Client: The target is the bacterial Holliday junction nuclease RuvC: MTITIGIDPGVSGAIAVVNAANEVLVWDMPTIEVRGKRRISARHLRDLLVDIGPAVMVVVEDVQGVQGSGATSAFSFGRGCGVIEGVLAGLDRPTTYVAPQRWTKDLGVGSDKGAHRLAAQRLWPLDDLFSRVKDDGRADAALLAHWWMRGLG

The starting minibinder is: MRRVIMRAARFAASGELLEFAERIFERMAERLEREARREGVEVVYDYEEFREELRRRRRRRRRR

Consultant: Every structure and binding effect discussed here is computed rather than measured.

Client: What happens with histidine in place of the binder's Arg7, glutamate in place of Arg10 and tryptophan in place of Phe20?

Consultant: This mutant is predicted to be severely damaging. Trp20 reaches more of the target's hydrophobic surface, adding Ile3, Val17 and Trp27, but His7 loses the backbone hydrogen bond to target Asp28. Glu10 may also sit poorly near the target's acidic Asp128.

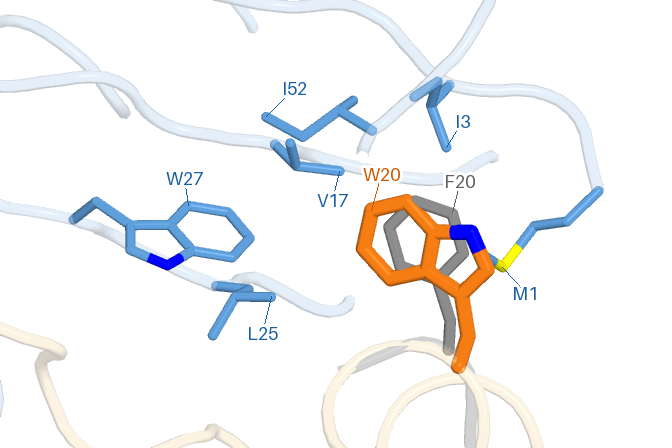
Tryptophan in place of Phe20 near target Met1, Leu25 and Ile52, with the old side chain gray, the new orange and target residues blue. Only one of the repeated predictions is pictured each time, with dashes for its possible hydrogen bonds; a bond that most other predictions lack is treated as absent in the text.

Client: And leucine in place of Val4, valine in place of Leu17 and aspartate in place of Glu39?

Consultant: Heavy damage is predicted. Leu4 leaves target Ile32 and His44, while the smaller Val17 loses target Val24 and Leu25. Asp39, perhaps too short, drops the salt bridge to target Arg43.

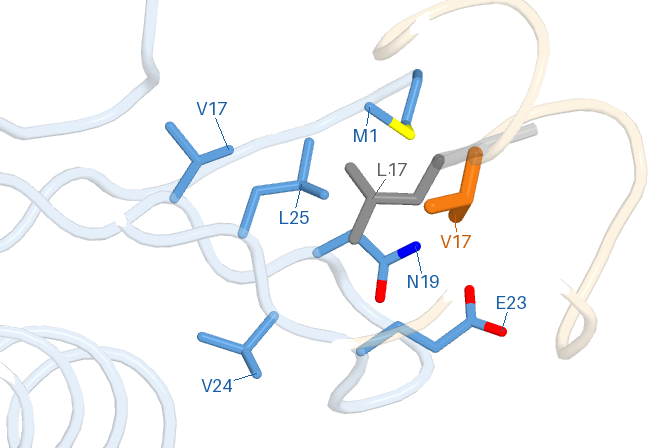
Valine in place of Leu17, near target Met1, Glu23, Val24 and Leu25.

Client: What about glutamate in place of Val4 and isoleucine in place of Leu17?

Consultant: The pair is predicted to be very damaging. Both keep their packing partners, and Glu4 adds a hydrogen bond to target His44, so the contacts explain little. Placing a charge against the target's hydrophobic Ile32 may be costly.

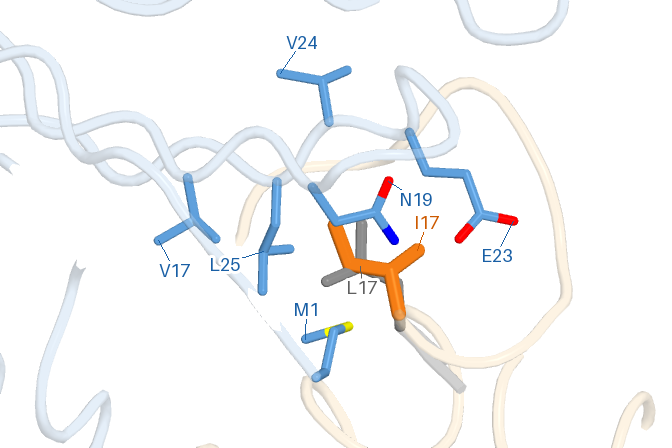
Isoleucine in place of Leu17, beside target Met1, Glu23, Val24 and Leu25.

Client: Proline in place of Ala9, with leucine in place of Phe20?

Consultant: That is predicted to be advantageous, and it becomes the parent sequence. Pro9, lacking an amide hydrogen, gives up the backbone bond to target Val26 and rests against target Trp27. Binder Arg10 now bonds to the backbone of target Val26 and Asp128. Leu20 keeps only target Met1, so the gain may come from a better-seated loop, though neither mutation is isolated.

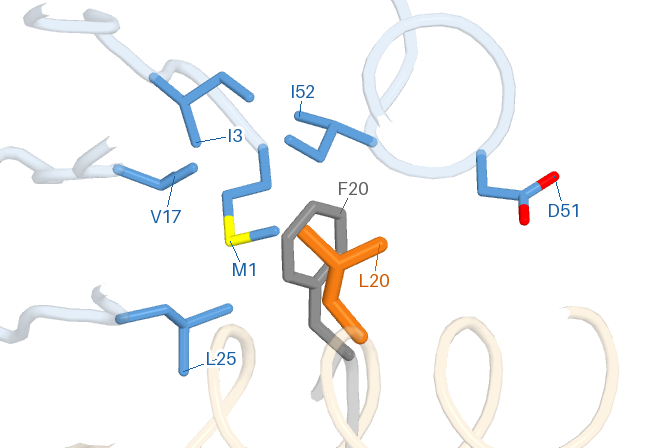
Leucine in place of Phe20, near target Met1, Leu25 and Ile52.

Client: How do lysine in place of Arg10 and arginine in place of Ile24 fare?

Consultant: They are predicted to be damaging. Lys10 loses the hydrogen bond to target Asp128. Arg24 bonds to the backbone of target Asp51 but abandons target Trp27 and Ile52, which probably prefer a hydrophobic partner.

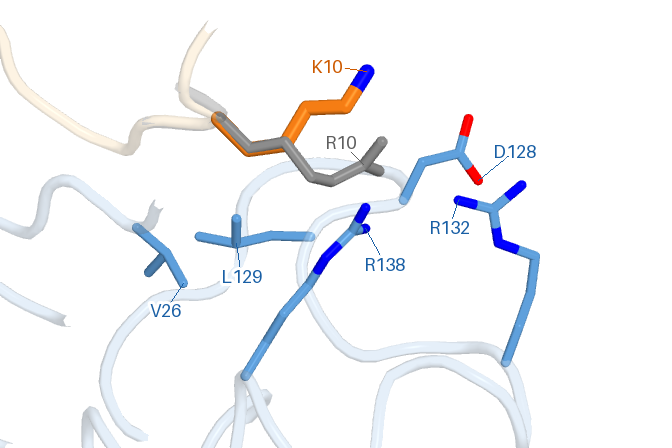
Lysine in place of Arg10, near target Val26, Asp128 and Arg138.

Client: Take phenylalanine in place of Met6, valine in place of Ile24 and leucine in place of Glu35.

Consultant: These are predicted to be tolerated, leaving the parent sequence unchanged. Phe6 adds target Trp27 to its contacts, and Val24 keeps all of isoleucine's partners. Leu35 forfeits the salt bridge to target Arg43 and the hydrogen bond to target His44, so gains and losses may cancel.

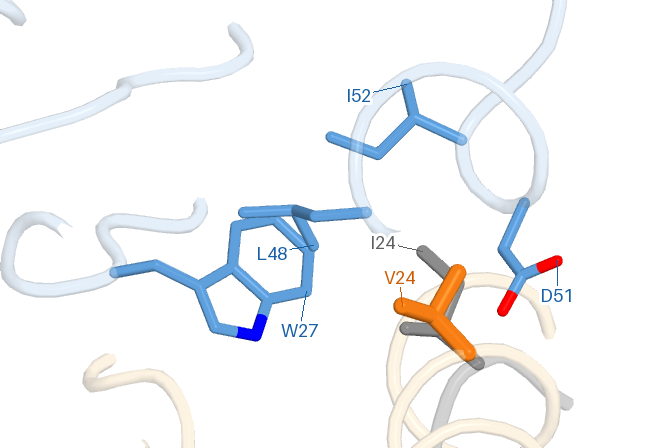
Valine in place of Ile24, beside target Trp27, Asp51 and Ile52.

Client: What of lysine in place of Arg3, leucine in place of Ile5 and isoleucine in place of Ala12?

Consultant: The mutant is predicted to be tolerated, without displacing the parent sequence. All three positions keep their backbone hydrogen bonds, to target Glu33, Thr31 and Val24 respectively. Lys3 loses the salt bridge to Glu33, while Ile12 reaches target Trp124, Pro125 and Leu126, for no net gain.

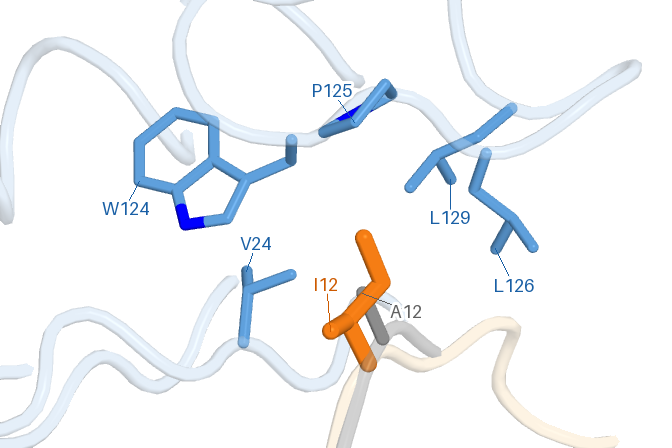
Isoleucine in place of Ala12, near target Val24, Trp124, Pro125 and Leu126.

Client: Suppose we have histidine in place of Met1, phenylalanine in place of Met6 and glutamate in place of Arg38.

Consultant: This set is predicted to be advantageous and is carried forward. Phe6 keeps target Pro30 and Leu48 and adds Trp27, plausibly filling that hydrophobic patch better. His1 only grazes the target, and position 38 has no lasting contact either way. Phe6 also appeared in a merely tolerated mutant, so its share is uncertain.

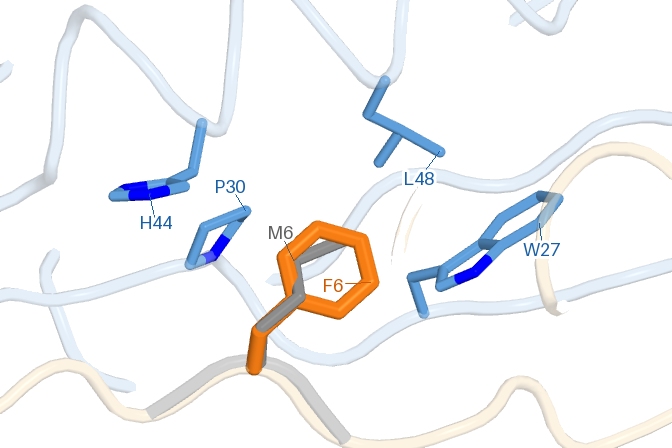
Phenylalanine in place of Met6, against target Trp27, Pro30 and Leu48.

Client: Now lysine in place of both Arg3 and Arg7, and leucine in place of Glu35?

Consultant: They are predicted to be tolerated, and the parent sequence stays. Lys3 holds the salt bridge to target Glu33 this time, and Lys7 is as loosely engaged as arginine was. Leu35 sheds its bonds to target Arg43 and His44, but also removes a negative charge near target Asp47, which may compensate.

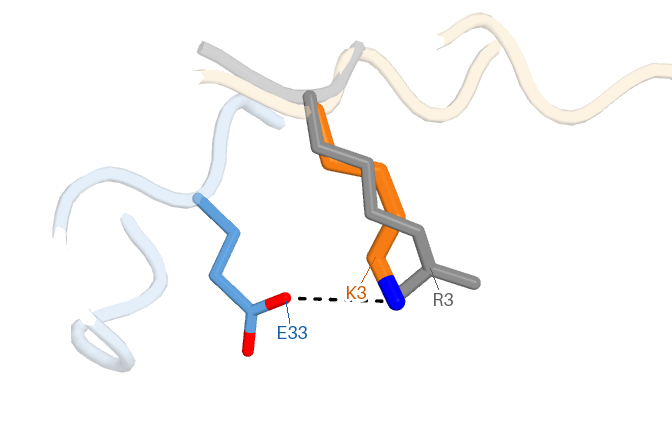
Lysine in place of Arg3, beside target Glu33.

Client: And glutamate in place of Phe6, with leucine in place of Ala12?

Consultant: The prediction is that this is damaging. Leu12 picks up target Trp124, but Glu6 loses target Trp27 and Leu48, retaining only Pro30. A carboxylate is probably a poor match for that nonpolar surface.

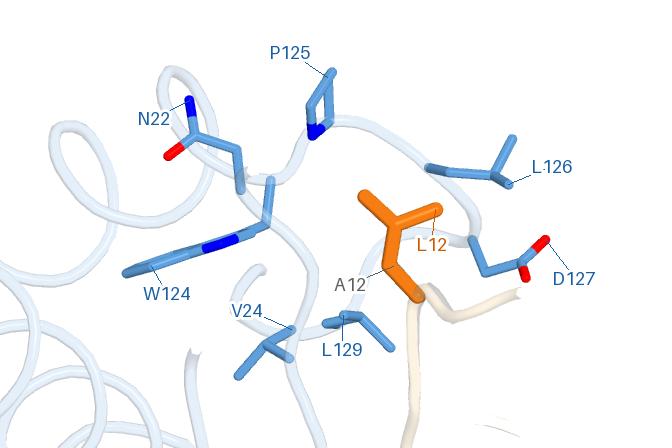
Leucine in place of Ala12, near target Val24 and Trp124.

Client: How about lysine in place of Arg2, tyrosine in place of Phe11 and isoleucine in place of Leu17?

Consultant: Together they are predicted to be damaging. Lys2 loses target Val34, while Tyr11 and Ile17 keep their partners, including target Leu25. Farther along the helix, binder Arg27 and Arg31 lose salt bridges to target Asp51 and Asp47 respectively, perhaps because the helix shifts.

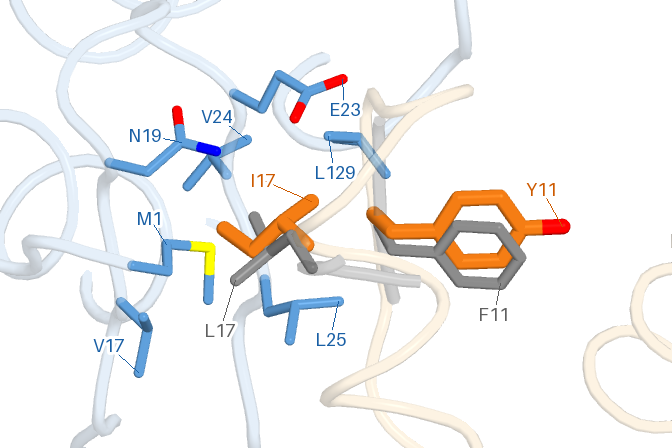
Isoleucine in place of Leu17 and tyrosine in place of Phe11, around target Val24 and Leu25.

Client: What follows from alanine in place of Pro9 and glutamine in place of Arg31?

Consultant: Damage is predicted. Ala9 still touches target Trp27, though it may leave the loop more flexible. Neutral Gln31 trades salt bridges to target Asp47 and Asp51 for a hydrogen bond to Asp47, suggesting that this acidic pair favors a positive charge.

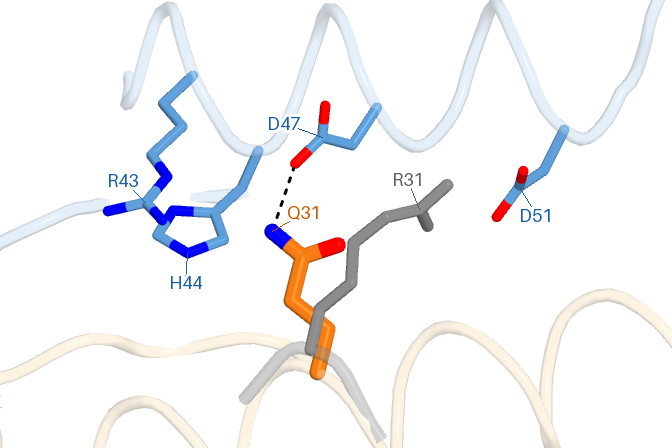
Glutamine in place of Arg31, facing target Asp47 and Asp51.

Client: Consider valine in place of Arg7, histidine in place of Met28 and tyrosine in place of Glu39.

Consultant: That combination is predicted to be strongly damaging. Val7 settles against target Asp28, but Tyr39 cannot replace the salt bridge to target Arg43. His28 still meets target Asp47 and Leu48, yet binder Phe6 loses Leu48, so the polar ring may disturb the packing there.

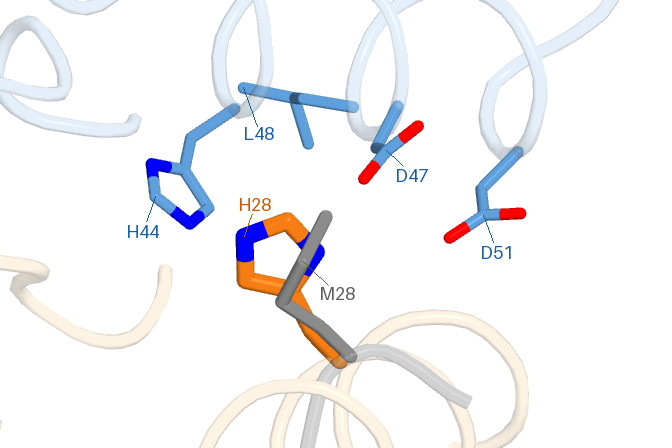
Histidine in place of Met28, beside target Asp47 and Leu48.

Client: Alanine in place of Ile5 and arginine in place of Ala13?

Consultant: This pair is predicted to be damaging. Ala5 keeps the backbone bond to target Thr31. Arg13 lies against target Glu23 without forming a salt bridge, and the hydrogen bonds to Glu23 pass from binder Ser14 to Gly15 and Glu16. These contacts offer no clear cause.

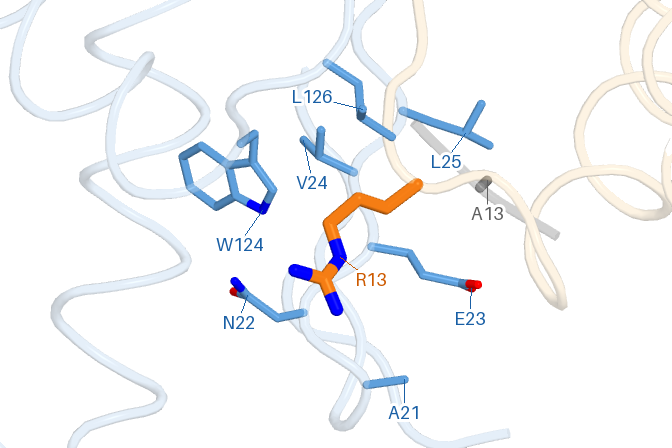
Arginine in place of Ala13, near target Glu23, Val24 and Leu25.

Client: What about glutamine in place of Val4, leucine in place of Phe11 and phenylalanine in place of Ala12?

Consultant: The mutant is predicted to be damaging, despite new contacts. Gln4 adds a hydrogen bond to target His44, Leu11 stays on target Leu25, and Phe12 reaches target Trp124, Pro125 and Leu126. However, the binder's helix loses packing between Leu17 and target Met1 and between Met28 and target Leu48, which may outweigh the additions.

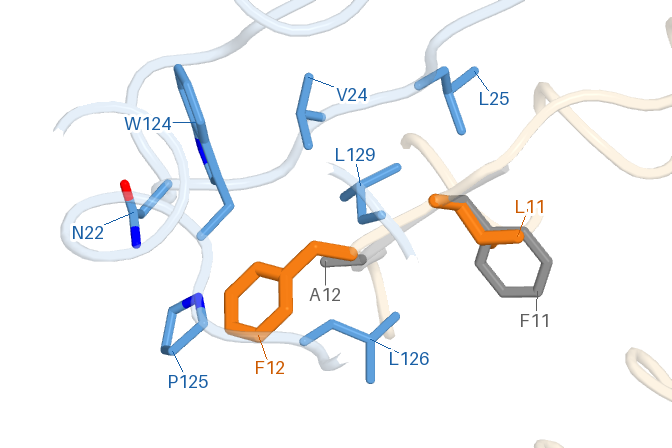
Phenylalanine in place of Ala12 and leucine in place of Phe11, near target Leu25, Trp124 and Leu126.

Client: And lysine in place of Arg3, valine in place of Ile24 and serine in place of Phe25?

Consultant: These are predicted to be advantageous, giving a new parent sequence. Lys3 keeps the salt bridge to target Glu33, Val24 preserves its packing, and position 25 has no lasting target contact before or after. Binder Arg7 gains a salt bridge to target Asp28, and Leu20 reaches target Ile52. Lys3 and Val24 each appeared in tolerated mutants, so Ser25 may help indirectly, but it is never tested alone.

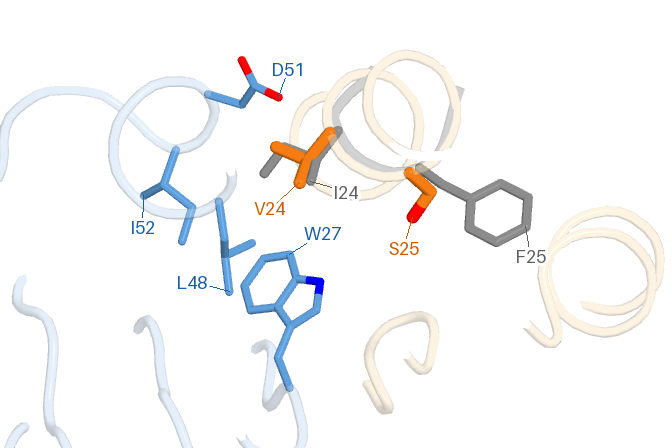
Valine in place of Ile24 and serine in place of Phe25, with target Trp27, Asp51 and Ile52.

Client: Which design is best overall?

Consultant: That mutant, which is predicted to be far better than the start and has a confidently modelled interface: HRKVIFRAPRFAASGELLELAERVSERMAERLEREAREEGVEVVYDYEEFREELRRRRRRRRRR

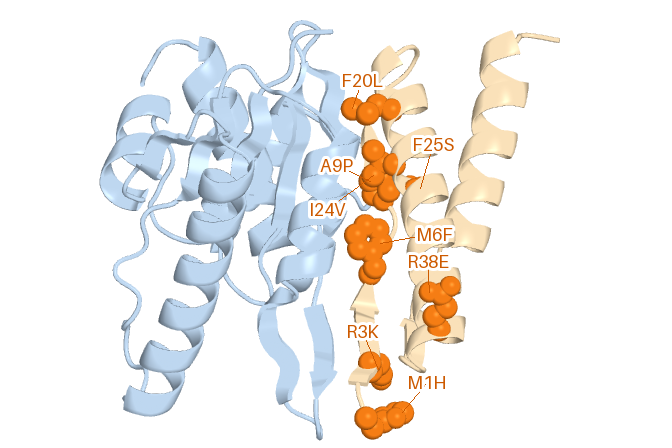
The final complex, with the target pale blue, the binder pale orange and side chains that differ from the start as orange spheres.

Client: So what does this target want from a binder?

Consultant: The predictions favor strands that pair, through binder positions 3, 5, 10 and 12, with the backbone of target Glu33, Thr31, Val26 and Val24, with proline at 9 in the connecting loop. Hydrophobic side chains carry the middle: binder Val4 on target Ile32, Phe6 and Met28 around target Leu48, Phe11 and Leu17 on target Leu25, and Leu20 and Val24 on target Ile52.

Around that core they favor complementary charges: lysine or arginine at 3 for target Glu33, Arg7 for target Asp28, Arg27 and Arg31 for target Asp51 and Asp47, and Glu39 for target Arg43. Arginine also suits position 10, where it reaches target Asp128, while Glu35 appears replaceable.

Since the mutations come in groups, the cautions are inferences. The predictions argue against polar or charged residues at binder positions 4, 6, 24 and 28, beta-branched residues at 17, and losing the salt bridges at 31 and 39. Extra bulk at 12 or 20 adds contacts, but no mutant carrying it is predicted to improve on its parent sequence.